Our target is pyridoxamine 5'-phosphate oxidase from Rhodobacterales, with this sequence: MRIDDTIATFISGQVMIGLATVDWTGQASIARSVGARVGEGGATIDLLISATQWRNAVENLAANGALAVTFSSPADYVTYQIKGQATVAGAGADEMALAQGYVAGMRDRLAALGVPPDVSAQWFCVEDLQIVRLRPSLVFVQTPGPRAGEAIAT

And here is the 88-residue minibinder we start from: SREEEFNRLLELGKKAIKEQAAKEGVELTPKIEEIIDKALKAAVNNALNLKNKVTPEKLSRAAQQVVGLVKHGQVFSPADVAMVLAFL

The site is a face of strands, including target G18, T70 and Q81, bordered by a loop running from Q142 to E150 and by the tryptophans W54 and W123. The binder's fourth helix lies on the strands, its third follows the loop, and its second reaches the tryptophans.

Every structure and effect I describe comes from a computer prediction of the interface, not from measurement. Each round makes a substitution in the best design so far, which I'll call the reference.

We begin with H72R, which is predicted to be severely damaging. In the third helix, the histidine rests against target G149 and E150. Arginine might seem a natural partner for that glutamate, but the variant has no reliable pose, so we cannot see what changes.

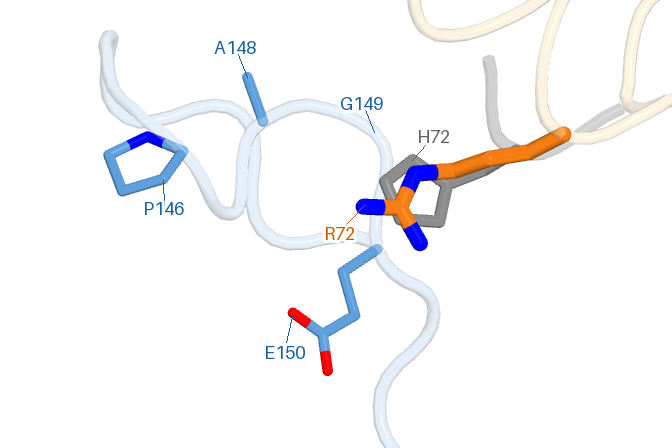
H72R near target G149 and E150, with the old side chain gray, the new one orange and target residues blue. Here and below, any dashes link polar atoms that lie close in one sampled model; only those that persist from model to model count as bonds in the text.

A82F, in the fourth helix, is also predicted to do great damage. The alanine sits against target I30, and with phenylalanine the binder's placement becomes uncertain. There is probably too little room for a ring.

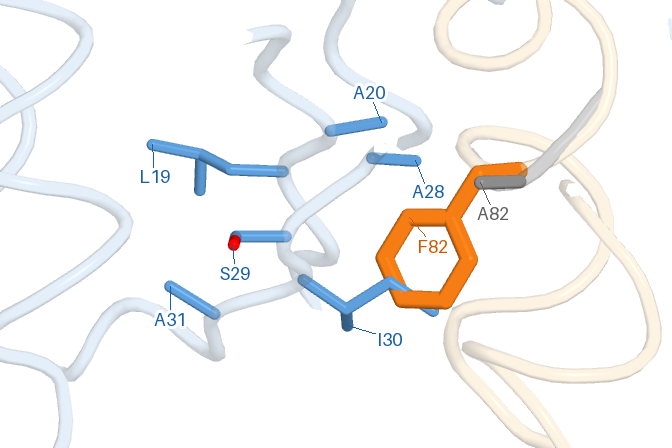
A82F laid onto the earlier pose, near target A20, A28 and I30.

For Q64A, the prediction is again very damaging. This third-helix glutamine lies against target P144 and hydrogen-bonds to the backbone of G145. A methyl group cannot make that bond, which may be why no convincing pose emerges.

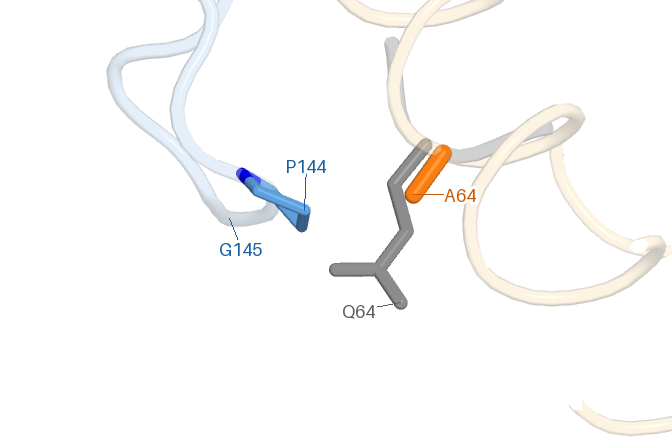
Q64A beside target P144 and G145.

Next, F76E is predicted to be strongly advantageous. Neither residue at this loop position touches the target consistently, and elsewhere binder N52 stops packing against target W123. The contacts don't explain the gain, though a charged group may suit the loop better than a hydrophobic ring. E76 is carried forward in the new reference.

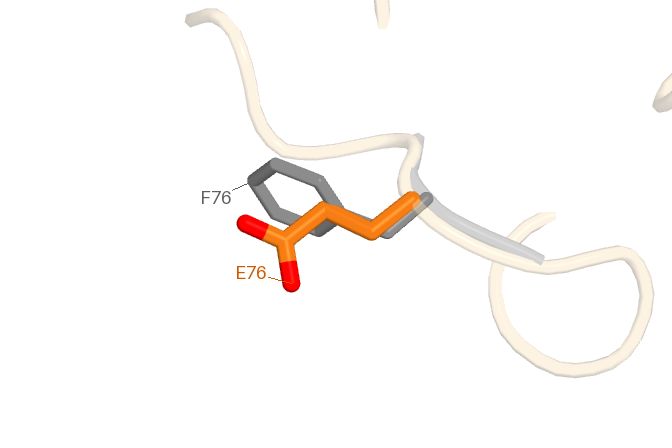
F76E, with no target residue close enough to draw.

Q65M is predicted to be damaging. The glutamine, in the third helix, hydrogen-bonds with target Q142 and packs against Q142 and P144. Methionine keeps the packing but loses the bonds, and new contacts from binder H72 and M83 apparently don't compensate.

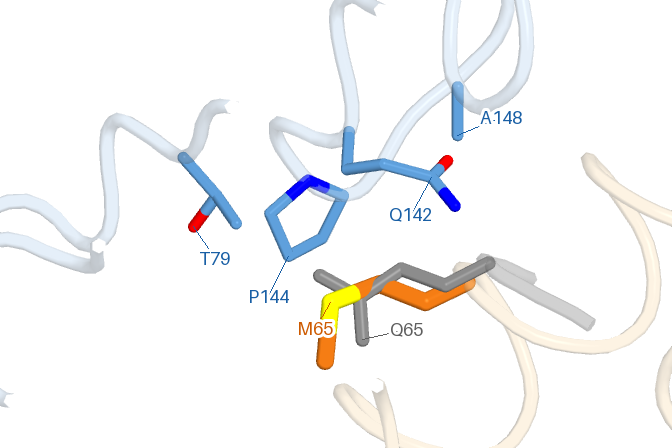
Q65M beside target Q142 and P144.

With R61K, the predicted effect is damaging too. Lysine keeps the charge and, like arginine, reaches from the third helix to target Y77 and P144, though binder Q65 no longer packs against Q142. Perhaps arginine's flat guanidinium group fits these rings better.

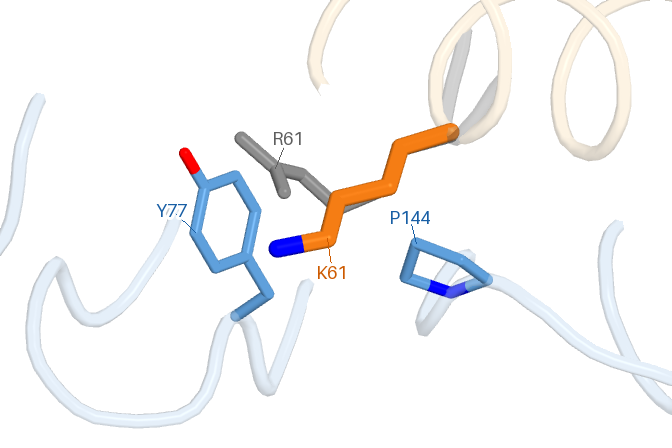
R61K beside target Y77 and P144.

In the second helix, L50A is predicted to be highly damaging. Leucine nestles against target W54 and W123, whereas alanine makes only a backbone hydrogen bond to Q122. Binder Q65 also loses some contact with Q142. The tryptophans seem to need a sizeable hydrophobic partner.

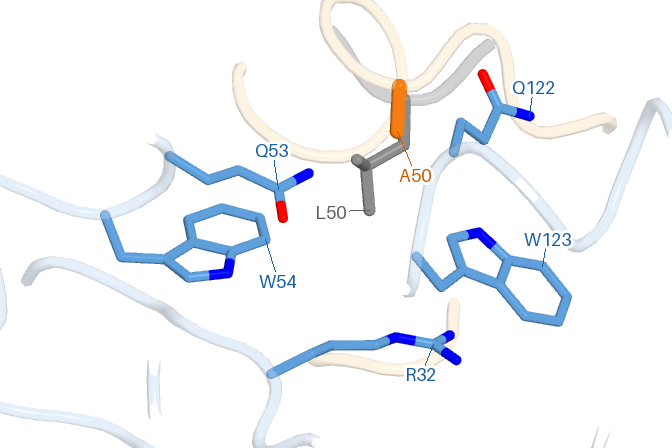
L50A among target W54, Q122 and W123.

A43E, in the same helix, brings heavy predicted damage. Alanine only grazes target I30, while glutamate packs against it. Binder Q74 and A86 gain backbone hydrogen bonds, but A86 leaves target G18. Putting a charge against a hydrocarbon side chain probably costs more than the added contact returns.

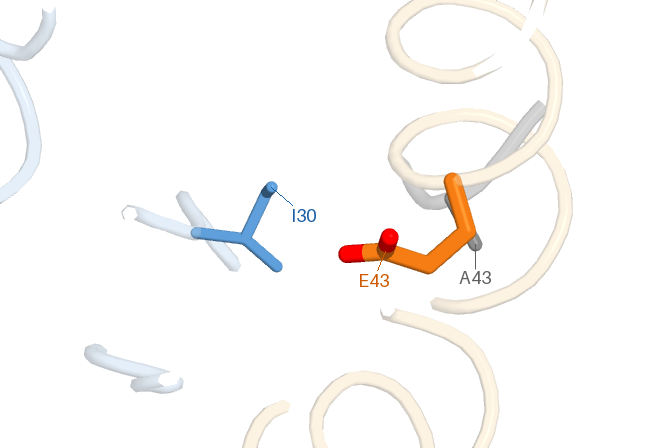
A43E beside target I30.

Next door, A42R is predicted to be very damaging. Alanine fits against target A28, but arginine meets Q27 instead. Although binder K71 and H72 gain hydrogen bonds to the target loop, Q65 loses contacts with Q142 and A86 leaves G18. The long side chain may disturb a close fit.

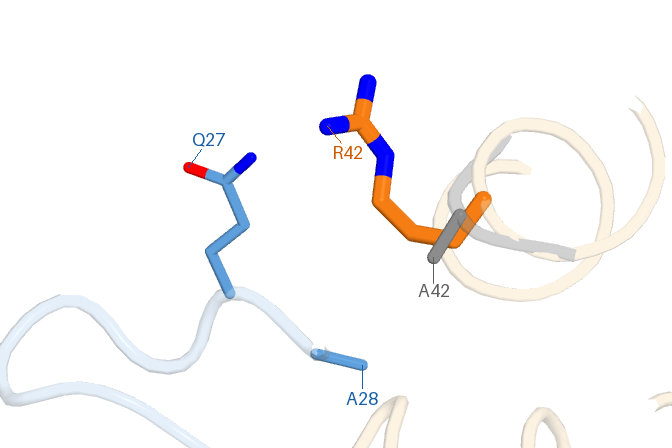
A42R beside target Q27 and A28.

L69R, in the third helix, is predicted to be tolerated, with essentially no change. Arginine keeps leucine's packing on target Q142 and adds hydrogen bonds to Q81 and Q142, but it also approaches the positive K83. Those effects may cancel, and the reference keeps leucine.

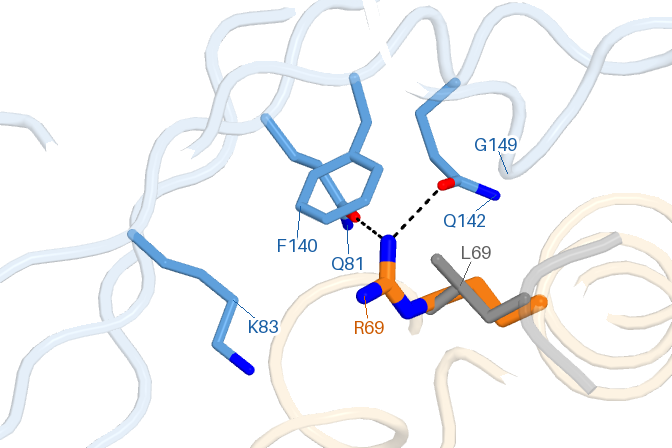
L69R among target Q81, K83 and Q142.

Back at position 65, Q65H is predicted to be severely damaging. Histidine still packs against target Q142 and bonds to its backbone, but loses P144 and the bond from its own backbone. Nearby, binder Q64 loses its bond to G145, and L69 leaves Q142. Taken with methionine, this suggests that glutamine's shape and polarity both matter.

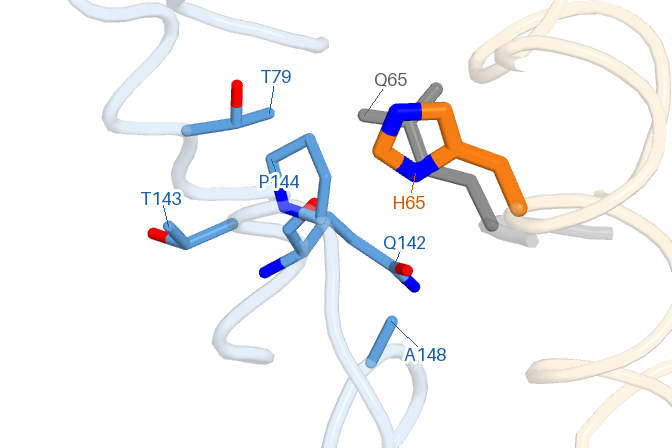
Q65H beside target Q142 and P144.

For S77F, the prediction is strongly damaging. This loop serine just brushes target V22. Phenylalanine instead meets target M16, P74, Y77 and V115 in a shifted pose, where binder A42 and N46 have left A28 and I30. The ring seems to find partners at the expense of the original fit.

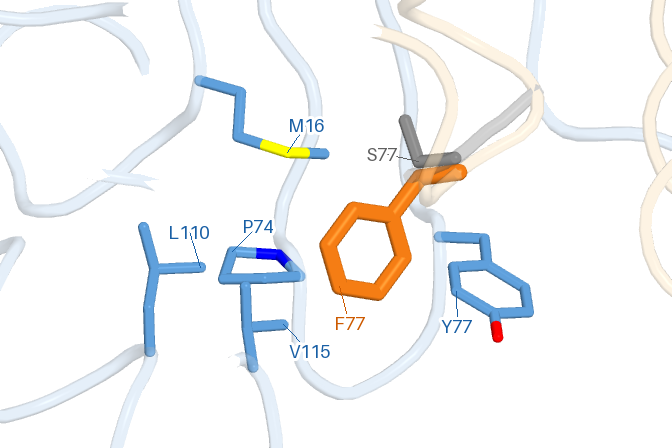
S77F, with the old binder laid onto the new pose, near target M16, P74, Y77 and V115.

H72Q is predicted to be highly damaging. Like histidine, glutamine lies against target G149 and E150, though binder Q65 loses some contact with Q142. The local contacts explain little, but the results for arginine and glutamine both point to a preference for the compact ring.

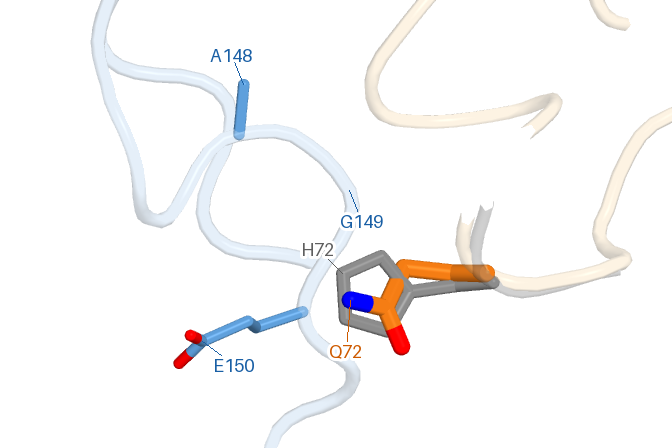
H72Q beside target G149 and E150.

Large damage is also predicted for R61Q. Glutamine still touches target Y77 and P144, and binder Q65 stops packing on Q142, just as with lysine. Since lysine costs less, length or positive charge may count alongside arginine's shape.

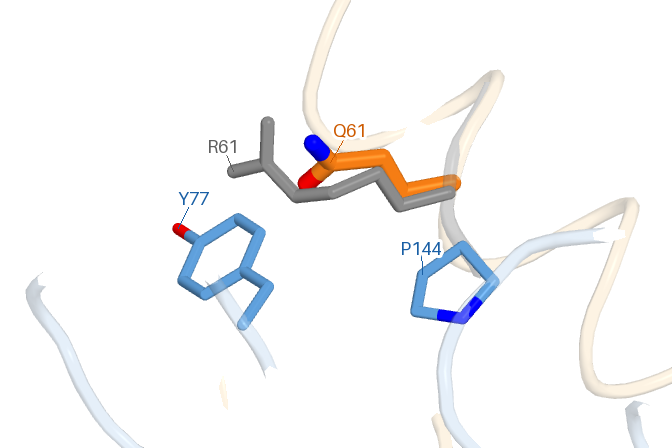
R61Q beside target Y77 and P144.

F87W, near the binder's C-terminus, is predicted to be very damaging. Phenylalanine contacts target M16, I17, G18, R32, T70 and S72. Tryptophan loses T70 and S72, binder M83 loses its backbone bond to T70, and Q65 loses contacts with Q142. The larger ring probably cannot settle as closely on the strands.

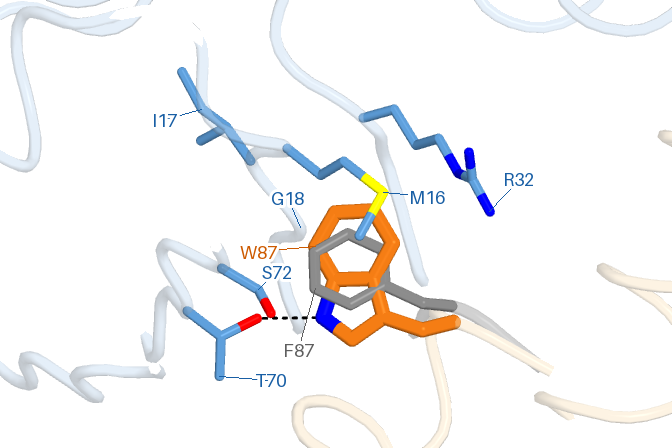
F87W among target M16, G18, R32, T70 and S72.

M83S, in the fourth helix, is predicted to be advantageous. Methionine packs against target A68, Q81 and K83, with a backbone hydrogen bond to T70. Serine keeps that bond, touches A68 and V69, and adds side-chain hydrogen bonds to T70 and Q81. Binder D80 gains contacts with Q81 and K83, and P78 meets V22, although Q65 loses the bond from its own backbone to Q142. A small hydroxyl likely suits these polar neighbours and lets the helix sit closer. S83 is carried forward.

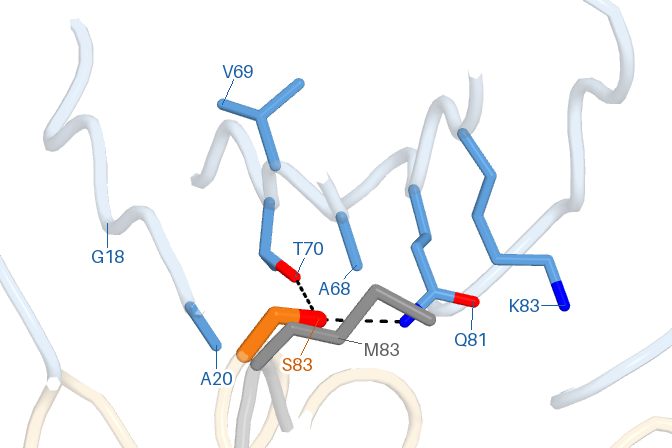
M83S among target A68, V69, T70, Q81 and K83.

The best design overall is therefore F76E/M83S, predicted to be far better than the start, with a confidently modelled interface: SREEEFNRLLELGKKAIKEQAAKEGVELTPKIEEIIDKALKAAVNNALNLKNKVTPEKLSRAAQQVVGLVKHGQVESPADVASVLAFL

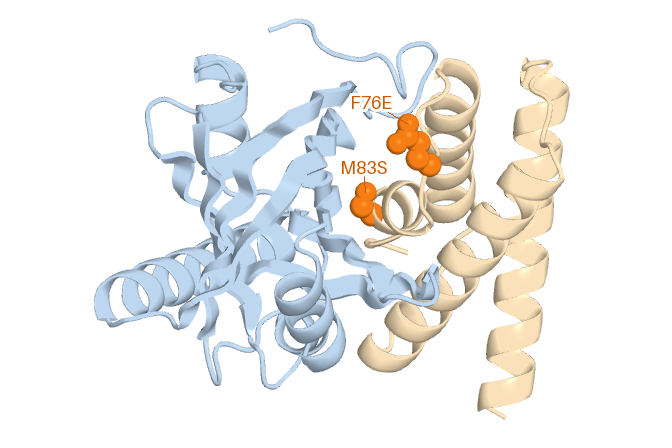
The final complex, target pale blue and binder pale orange, with the side chains changed by F76E/M83S as orange spheres.

So what does this target want? On the strands, the predictions favor a small hydrogen-bonding residue at binder position 83, facing target T70 and Q81, and phenylalanine at 87, over G18. They favor alanine at 42, 43 and 82, near target A28 and I30, and leucine at 50 against the tryptophans.

Along the target loop, they favor binder R61 against Y77 and P144, glutamines at 64 and 65 for backbone hydrogen bonds to G145 and Q142, and H72 against G149 and E150. Binder position 69 accepts leucine or arginine, and 76, out of contact, does much better with glutamate than with phenylalanine.

What the predictions discourage is bulk or charge at those close-fitting alanines, a large ring at 77, a smaller side chain at 50, and even conservative swaps at 61 and 87. In these models, added contacts seem to help only when the rest of the interface stays seated.